# Designing a minibinder against 3-hydroxybutyrate dehydrogenase

The starting design is a 90-residue minibinder aimed at a bacterial 3-hydroxybutyrate dehydrogenase. Nothing here is measured: all structures and effects are computed predictions.

Target: MLNLMLRAPFYLSKLTIPHMRNSREGTGAIGNMASIHAHISTLNKPVYNITKFGLRALTQSIAAEGEGKIRSFTVSTGFVKTALTLNQIPAQADQRGITPEEVVRDVMLGPSRVKEMMSPIEVANLFLFGFSRHAKYLIGGDLLFDGGVVKTYAQRKAG

Starting binder: DEDDDEDDDELLEELEDLIDFFEEEGVFAAFFYGEDDDDPDVVFVQPPPDDDPEIAELWKDVIAELFKRMPKSDKKKSLKFLNEIKKELK

This is the structural model for those sequences.
């Protein structure tokens, strides 16, 4: 639990930061996979929420100690089109008595303003941007690409 | 004449084997080396906690995509580093 959050930063410091500091320019960037749950809580998963919020705090700490040579950032997404996610759609449609399209639109993406799941390719593009020179100001920040779930929840129309 | 695509497939297969090993240890990182002078020299993707299988599968898909896009020299450097980490875990 706490070991996972502490072990990953410790492991990163022990194994990777010295390698970054000993590289040609002494530079590096650390990308972390987060989620909307690094920004809002979900029911019955307090450890998961603490872990995801803590990942953003760790990211900021690494960025501060990196002094502009070692950057860090998080990528926070909602539902993404993985094999596991796609394979569950037919069963959910049967259980709920609705179409697969309604499962995606109304169940999975109900709180999202964008009614299409991101692909893993689109998530990889966020990491590529965050690792590139074009993201030199992304230091301890978060790329929140969740279709508006976190930031526009209270502004959805009723019903 | 050379089968560069087959070499890339072998490197990806080696990465996937390393991913399986590191999953048992609960720690995995993909290391990518930038070739542009203005890009970071070394990059690292922190693995997610394993209490959300959808996020864990997404992370593997993202790592595979990032690996496919890196230059072959960086692929080899990353695999070499990951094998060094594997030895340190024993």
């Amino acid at each position: 639990m706490l070991n996972l959050m502490l072990r990953a930063p410790f492991y990163l410091s022990k194994l990777t930061i010295p390698h970054m500091r000993n590289s040609r320019e002494g530079t590096g960037a650390i990308g972390n996979m987060a989620s909307i749950h690094a920004h809002i809580s979900t029911l019955n998963k307090p450890v998961y929420n603490i872990t995801k919020f803590g990942l953003r705090a760790l990211t900021q700490s690494i960025a501060a100690e990196g002094e502009g040579k070692i950057r860090s950032f998080t990528v926070s997404t909602g539902f993404v089109k993985t094999a596991l996610t796609l394979n569950q759609i037919p069963a959910q449609a049967d259980q709920r008595g609705i179409t697969p399209e309604e499962v995606v639109r109304d169940v999975m993406l109900g709180p999202s303003r964008v009614k299409e799941m991101m692909s893993p390719i689109e998530v990889a593009n966020l990491f590529l941007f965050g690792f590139s020179r074009h993201a030199k100001y992304l230091i301890g920040g978060d790329l929140l690409f969740d279709g508006g779930v976190v930031k526009t929840y209270a502004q959805r129309k009723a019903g | 004449d050379e089968d560069d695509d087959e070499d890339d497939d072998e490197l990806l297969e080696e990465l996937e084997d390393l991913i399986d090993f590191f999953e048992e240890e609960g720690v995995f990182a993909a290391f990518f080396y930038g070739e542009d002078d203005d890009d970071p020299d070394v990059v690292f993707v922190q693995p997610p906690p394993d209490d959300d299988p959808e996020i864990a599968e997404l992370w593997k898909d993202v790592i595979a995509e990032l690996f496919k896009r890196m230059p072959k020299s960086d692929k080899k450097k990353s695999l070499k580093f990951l094998n060094e980490i594997k030895k340190e875990l024993k």

The binder's second strand pairs with the target strand around Ala29 and Gly31, and the acidic loop before it meets target Ser23 to Thr27 and Arg133. Binder helix 2 lies across target Met33, Val80, Thr82 and the helix from Pro120 to Leu128, while helix 3 reaches target Thr16 and His19. Each round makes substitutions in the parent, the best binder so far.

Round 1. The substitutions are Val27Tyr, Asp36Gln, Pro40Ile and Phe44Trp. Val27 grazes target Arg7, Asp36 pairs with target Arg133, Pro40 rests on target Gly28, Ala29 and Phe131, and Phe44 covers target Leu12, Thr16 and Ile30. Predicted binding is weaker, so the parent stays. Tyr27 gains contacts, but Gln36 loses the salt bridge, Ile40 sits loosely and Trp44 lacks the backbone hydrogen bonds to target Ala29 and Gly31. Tryptophan may be too bulky for the strands to pair.

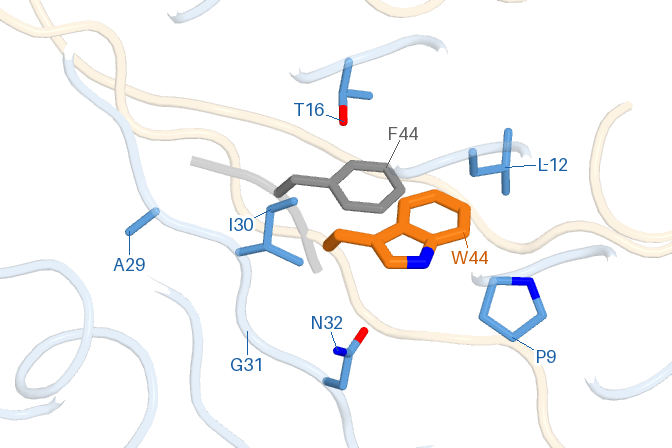
Phe44Trp near target Leu12, Thr16 and Ile30, with the old side chain gray, the new one orange and target residues blue. These views use one predicted model apiece and draw its polar contacts as dashes; the text goes by what most predictions agree on, which may be fewer bonds.

Round 2. Phe31Pro, Val42Ile, Phe44Leu and Asp61Glu change residues that touch, respectively, target Thr16, Met20, the Leu12/Thr16/Ile30 patch and Pro120. The result is a predicted gain, and all four are carried forward. Pro31 leaves the interface and Glu61 stays on Pro120. Ile42 extends to target His19 and Ser23, while Leu44 keeps both the patch and the strand pairing. A better aliphatic fit along the strand is plausible, though no substitution is isolated.

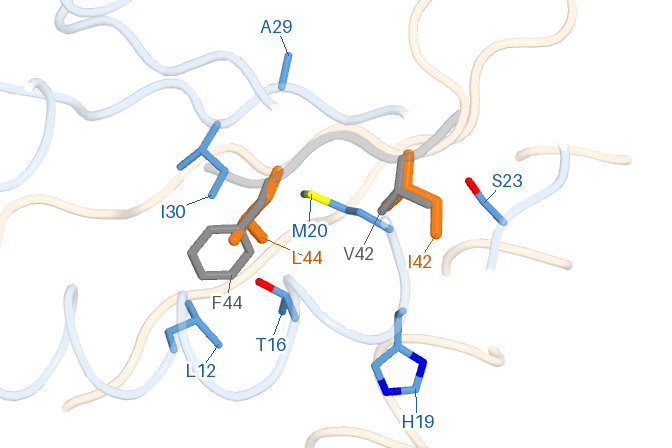
Phe44Leu and Val42Ile beside target Leu12, Thr16, His19, Met20 and Ile30.

Round 3. Asp39Pro, Asp50Ser, Leu58Lys and Glu88Asp come next. Asp39 hydrogen-bonds to the backbone of target Arg133, Asp50 and Glu88 touch little, and Leu58 nestles among target Met33, Val80, Thr82, Pro120 and Val123. The variant is predicted to bind more weakly and is dropped. Pro39 loses the hydrogen bond, and Lys58 retains only Val80 and Thr82. A charge probably suits this largely nonpolar pocket poorly.

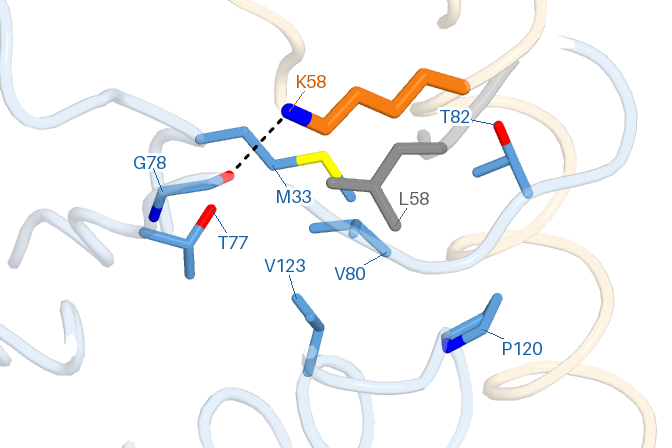
Leu58Lys among target Met33, Val80, Thr82, Pro120 and Val123.

Round 4. This variant carries Phe28Met, Asp36Gly, Ile42Leu and Glu61Tyr. Phe28 and Asp36 only skim the target, Ile42 meets target His19, Met20 and Ser23, and Glu61 leans on target Pro120. Predicted binding is essentially unchanged, and the parent remains. Leu42 preserves the strand pairing, His19 and Met20, and Tyr61 still reaches Pro120, suggesting some latitude at both positions.

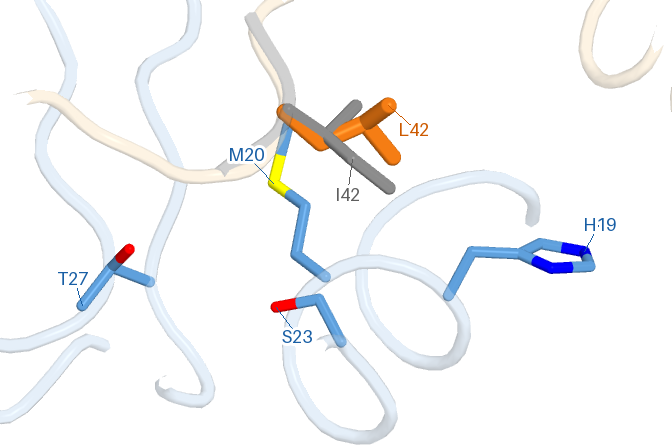
Ile42Leu next to target His19, Met20 and Ser23.

Round 5. Pro49Gly, Asp50Pro, Leu58Ala and Phe81Pro are made together. Pro49 touches target Met5 and Thr51, Asp50 is free, Leu58 fills its pocket, and Phe81 lies against target Thr16 and His19. A predicted loss follows, leaving the parent in place. Pro50 finds target Leu4, but Gly49 lets go, Ala58 reaches only target Val80 and Pro81 scarcely meets His19. Lost hydrophobic contact is a likely cause.

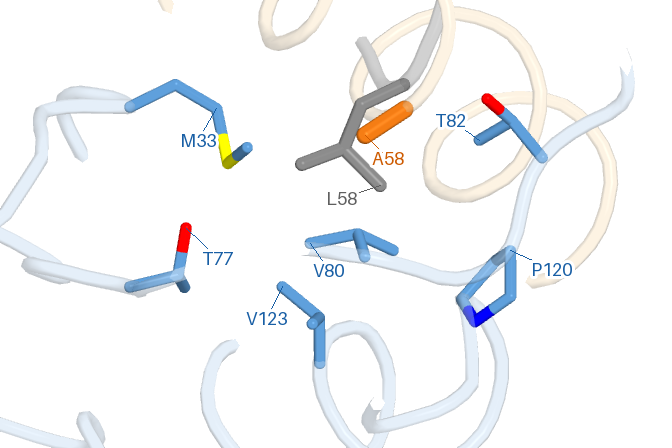
Leu58Ala with target Met33, Val80, Thr82, Pro120 and Val123.

Round 6. Pro49Gly, Asp50Pro and Phe81Pro recur, now with Val43Ile, at a strand position facing target Phe131. Again predicted binding is weaker, and nothing is kept. Ile43 holds Phe131, and the other three behave as before. Since Leu58 is intact, the shared substitutions come under suspicion, particularly Pro81, which removes an aromatic contact and may distort helix 3.

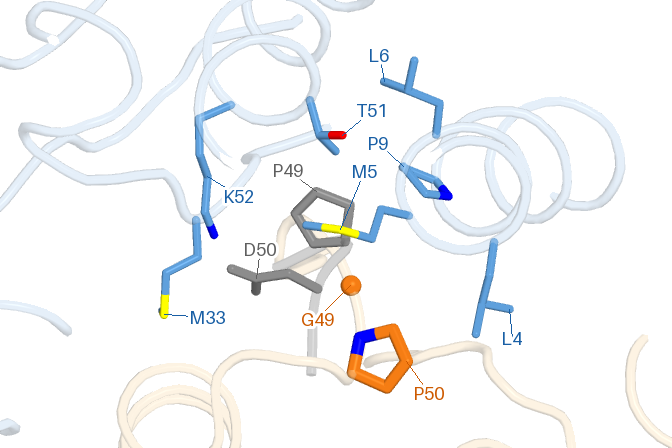
Pro49Gly and Asp50Pro near target Leu4, Met5 and Thr51.

Round 7. The set is Pro40Ser, Asp41Ala, Pro48Val and Leu58Arg. Pro40 and Leu58 make the contacts already described, and Pro48 has no steady partner. Asp41 hydrogen-bonds to target Ser23 and the backbone from Arg24 to Thr27, and forms a salt bridge with Arg24. The predicted loss is large, and the variant is discarded. It cannot be placed reliably on the target, so new contacts are unknown. Removing the Asp41 network while charging the pocket residue could well explain this.

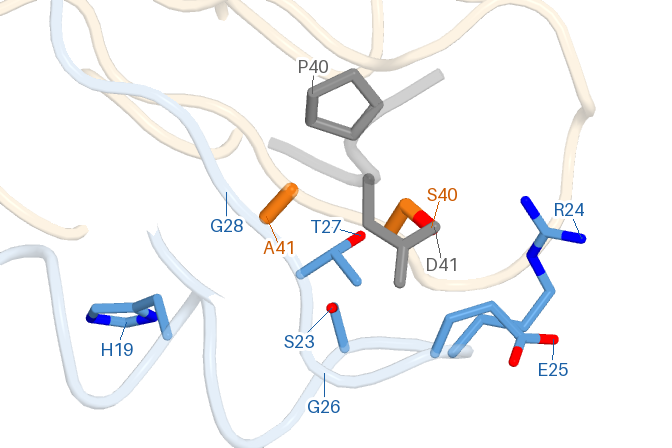
Asp41Ala and Pro40Ser, laid onto the parent's pose, beside target Ser23 to Gly28.

Round 8. Here the substitutions are Asp39Glu, Gln46Ala, Pro49Gly and Leu66Ile. Asp39 bonds to the backbone of target Arg133, and Gln46 to target Ser13 and Asn32. Pro49 touches target Met5 and Thr51, and Leu66 target Ala124 and Leu128. This variant is predicted to bind more tightly and becomes the parent. Ala46 keeps the backbone bond to target Gly31 and Ile66 keeps Leu128, but contacts thin at all four positions, so they do not explain the gain. Gly49, at least, is compatible with a predicted improvement.

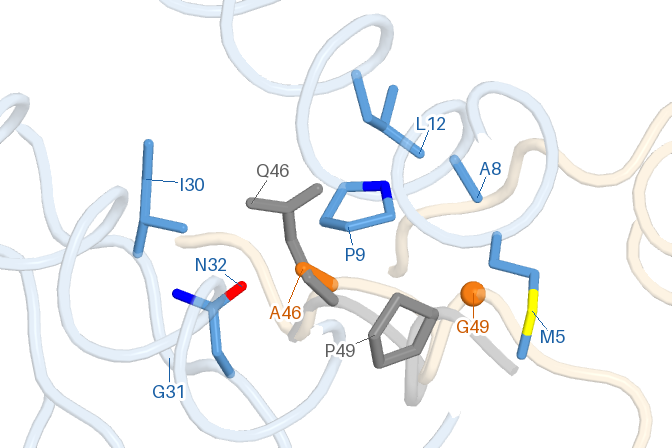
Gln46Ala and Pro49Gly near target Met5, Pro9, Gly31 and Asn32.

Round 9. Ala29Leu, Asp41Asn, Glu54Leu and Glu61Ser follow. Ala29 brushes target Leu12, Asp41 grips the target's Ser23 loop, Glu54 touches target Leu84 and bonds to Gln88, and Glu61 meets target Pro120. The outcome is a predicted loss, so the parent stands. The binder shifts, and although Leu29 reaches target Leu12 and Thr16, Leu54 loses its hydrogen bond and Asn41 makes only a backbone bond to target Ala29. The loop's backbone NH groups probably favor a carboxylate over a neutral amide.

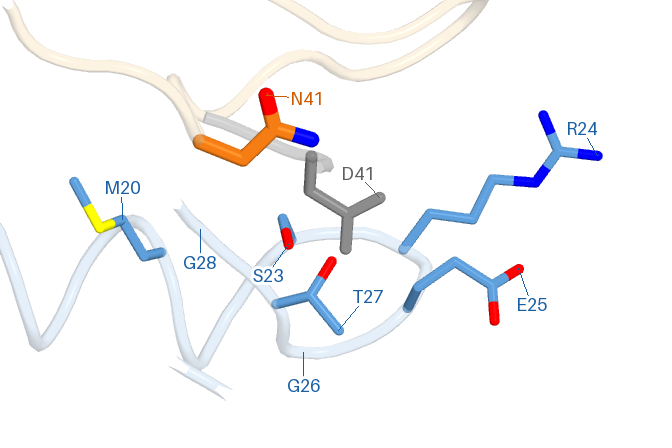
Asp41Asn beside target Ser23, Arg24, Glu25, Gly26 and Thr27.

Round 10. Asp38Leu, Ile66Glu and Phe81Gln replace residues resting on target Arg133, Leu128, and Thr16 with His19, respectively. Predicted binding is much weaker, and the parent is retained. No dependable arrangement of the complex emerges. Two hydrophobic contact residues turn polar at once, which is a likely reason, although the lost charge at 38 may contribute.

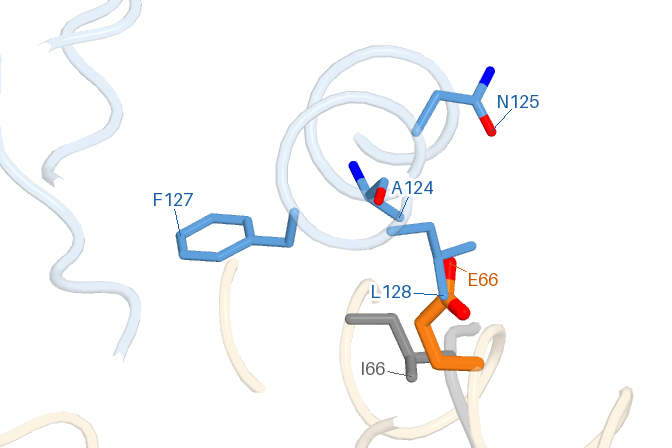
Ile66Glu, laid onto the parent's pose, near target Ala124, Phe127 and Leu128.

Round 11. The variant combines Leu44Ile, Val45Ala, Ala46Glu and Asp52Lys. Leu44 and Ala46 pair with the target strand, Val45 contacts target Phe127 and Phe131, and Asp52 grazes target Tyr48. It is set aside after a large predicted loss. The strand slips, with Ile44 bonding to target Gly31 and Met33 instead of Ala29 and Gly31. Ala45 loses both aromatic rings, and Lys52 approaches the like charge of target Lys45. These changes apparently outweigh a new salt bridge from Glu46 to target Lys52.

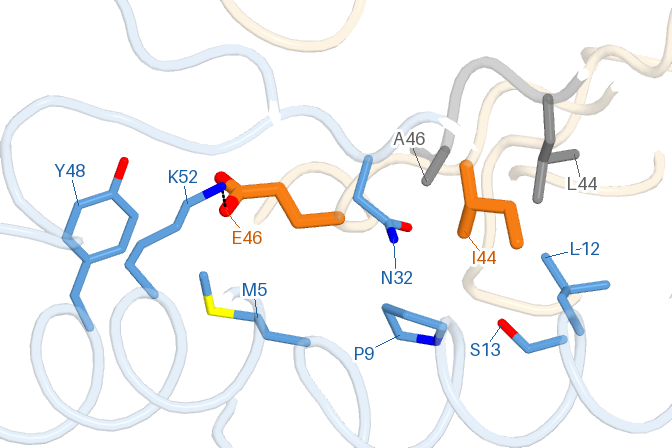
Leu44Ile and Ala46Glu, with the parent laid onto the new pose, near target Pro9, Leu12 and Lys52.

Round 12. Ala46Gln, Pro47Lys and Pro48Val alter the end of the strand. Ala46 touches target Gly31 and Asn32, Pro47 rests on target Ala8 and Leu12, and Pro48 just reaches target Lys52. Predicted binding is stronger, and this becomes the parent. Lys47 touches little, but Gln46 regains hydrogen bonds to target Ser13 and Asn32 and extends the pairing to Met33. Val48 settles against target Met5, Thr51 and Leu55, and Gly49 bonds to the Met5 backbone. Removing two rigid prolines may let this segment follow the target more closely.

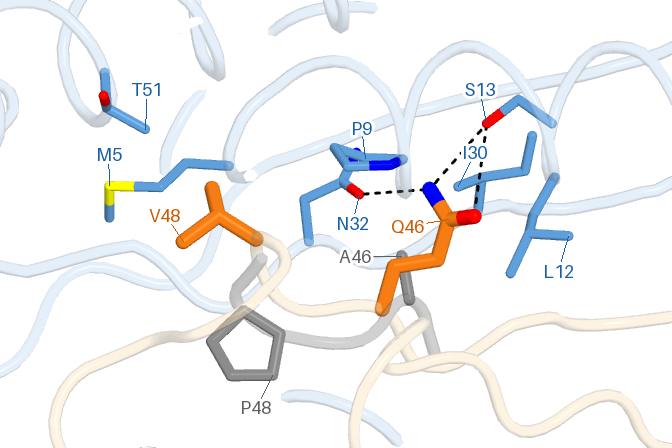
Ala46Gln and Pro48Val among target Met5, Ser13, Asn32 and Thr51.

Round 13. Gln46Leu and Val48Thr revisit those sites, along with Glu57Thr and Ile66Val. Glu57 hydrogen-bonds to target Thr82 and the backbone of Ala83 and Leu84, and Ile66 touches target Leu128. The design is predicted to bind more weakly and is not kept. Val66 holds its contact, but Leu46 and Thr57 lose side-chain hydrogen bonds, and Thr48 retains only target Thr51. Polar and nonpolar groups both seem less well matched.

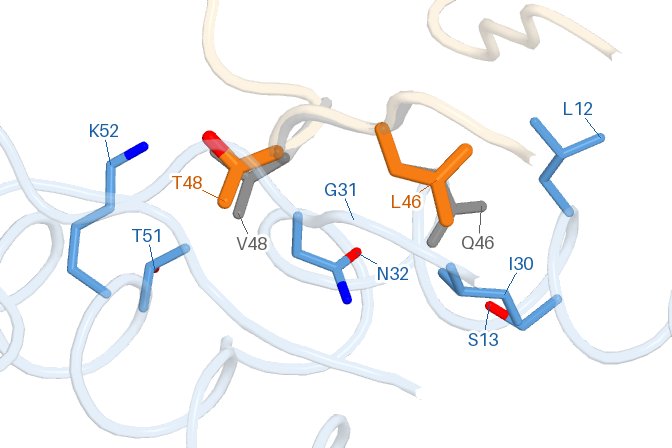
Gln46Leu and Val48Thr near target Ser13, Asn32 and Thr51.

Round 14. The substitutions are Leu44Phe, Glu61Pro and Glu88Arg. Leu44 contacts target Thr16 and Ile30, Glu61 target Pro120, and Glu88 target Leu15 and, by a hydrogen bond, His19. A large predicted loss leaves the parent unchanged. The binder's position is too uncertain to assign contacts. Because the starting design accommodates Phe44, a proline within helix 2 or the charge reversal at 88 seems a likelier cause.

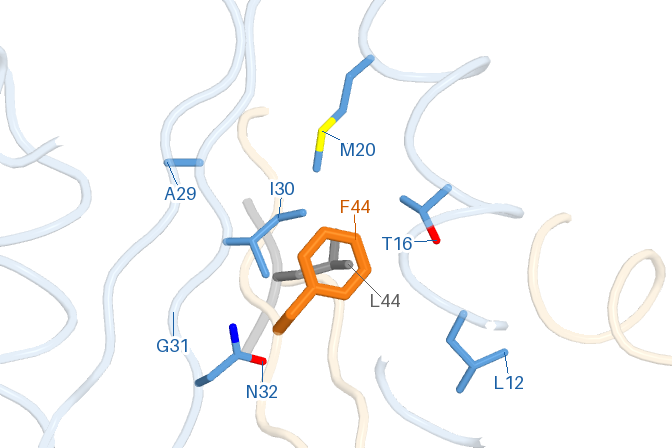
Leu44Phe, laid onto the parent's pose, near target Leu12, Thr16 and Ile30.

Round 15. Asp36Glu, Glu61Arg, Ile66Val and Leu89Asp are introduced. Asp36 skims target Arg133, Glu61 and Ile66 touch target Pro120 and Leu128, and Leu89 covers target Tyr11, Leu12 and Leu15. Predicted binding is far weaker, and the variant is dropped. Glu36 changes little, Arg61 loosens, and Val66 and Asp89 have no steady partners. A carboxylate is probably a poor match for the hydrophobic helix face that Leu89 covers.

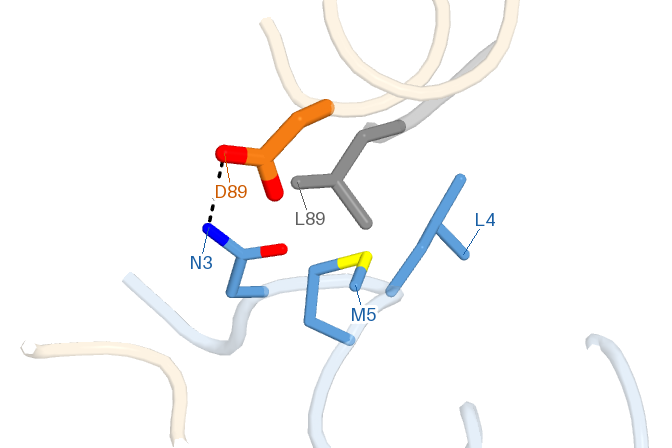
Leu89Asp, with the parent laid onto the new pose, and target Asn3, Leu4 and Met5.

Round 16. Glu25Leu, Ile42Pro, Lys47Tyr and Leu58Phe are combined. Binder Glu25 touches target Leu12, Ile42 pairs with target Thr27 and Ala29, Lys47 brushes target Pro9 and Met33, and Leu58 occupies its pocket. The result is a predicted loss, and the parent holds. Tyr47 gains a firmer contact with Met33, but Leu25 leaves Leu12, and Pro42, lacking a backbone NH, loses the bond to Thr27. Phe58 trades target Met33 and Thr82 for Met118 and Ser119, perhaps because its ring fits the pocket less well.

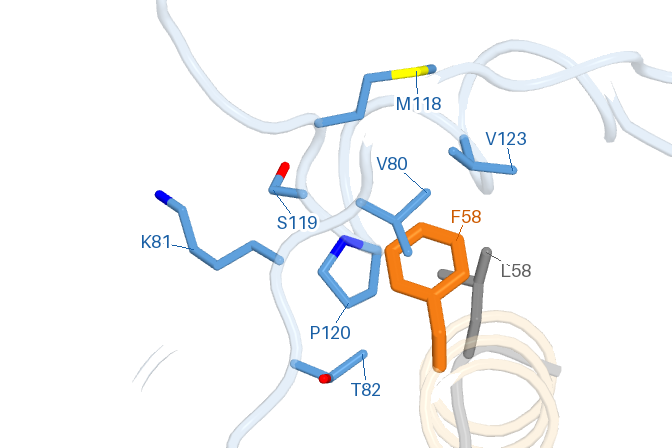
Leu58Phe among target Val80, Met118, Ser119, Pro120 and Val123.

The best design is that of round 12, predicted to bind much more tightly than the start, with a confidently modelled interface. It carries Phe31Pro, Asp39Glu, Val42Ile, Phe44Leu, Pro47Lys, Pro48Val, Pro49Gly, Asp61Glu and Leu66Ile, with Gln46 restored.

Final binder: DEDDDEDDDELLEELEDLIDFFEEEGVFAAPFYGEDDDEPDIVLVQKVGDDDPEIAELWKEVIAEIFKRMPKSDKKKSLKFLNEIKKELK

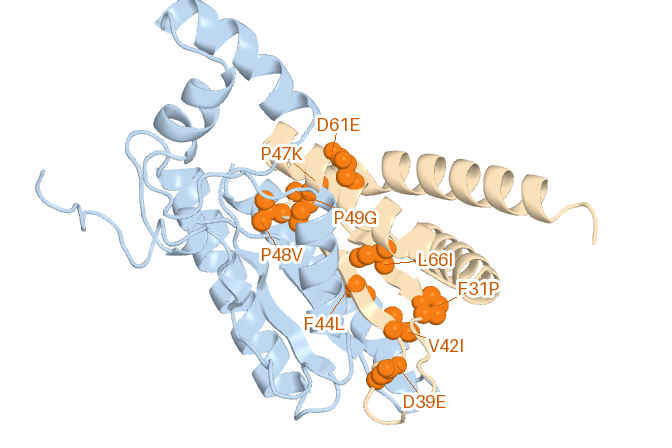
The final complex, with the target pale blue, the binder pale orange and side chains that differ from the start as orange spheres.

The predictions favor a binder strand paired in register with target Thr27 to Met33. Along it they favor isoleucine or leucine at 42, leucine at 44, valine at 45 against the target's phenylalanines, and glutamine at 46 followed by a proline-free segment with valine at 48. Aspartate at 41 and glutamate at 57 suit the target's exposed backbone groups. The helices and tail supply hydrophobic contact: Leu58 in the pocket by target Val80 and Pro120, Ile66 on target Leu128, and Phe81 and Leu89 along the target helix from Tyr11 to His19.

Although substitutions always come in groups here, the predictions argue against charged or polar residues at those hydrophobic sites, a smaller or bulkier residue at 58, loss of the carboxylate at 41, and proline within the paired strand or contacting helices.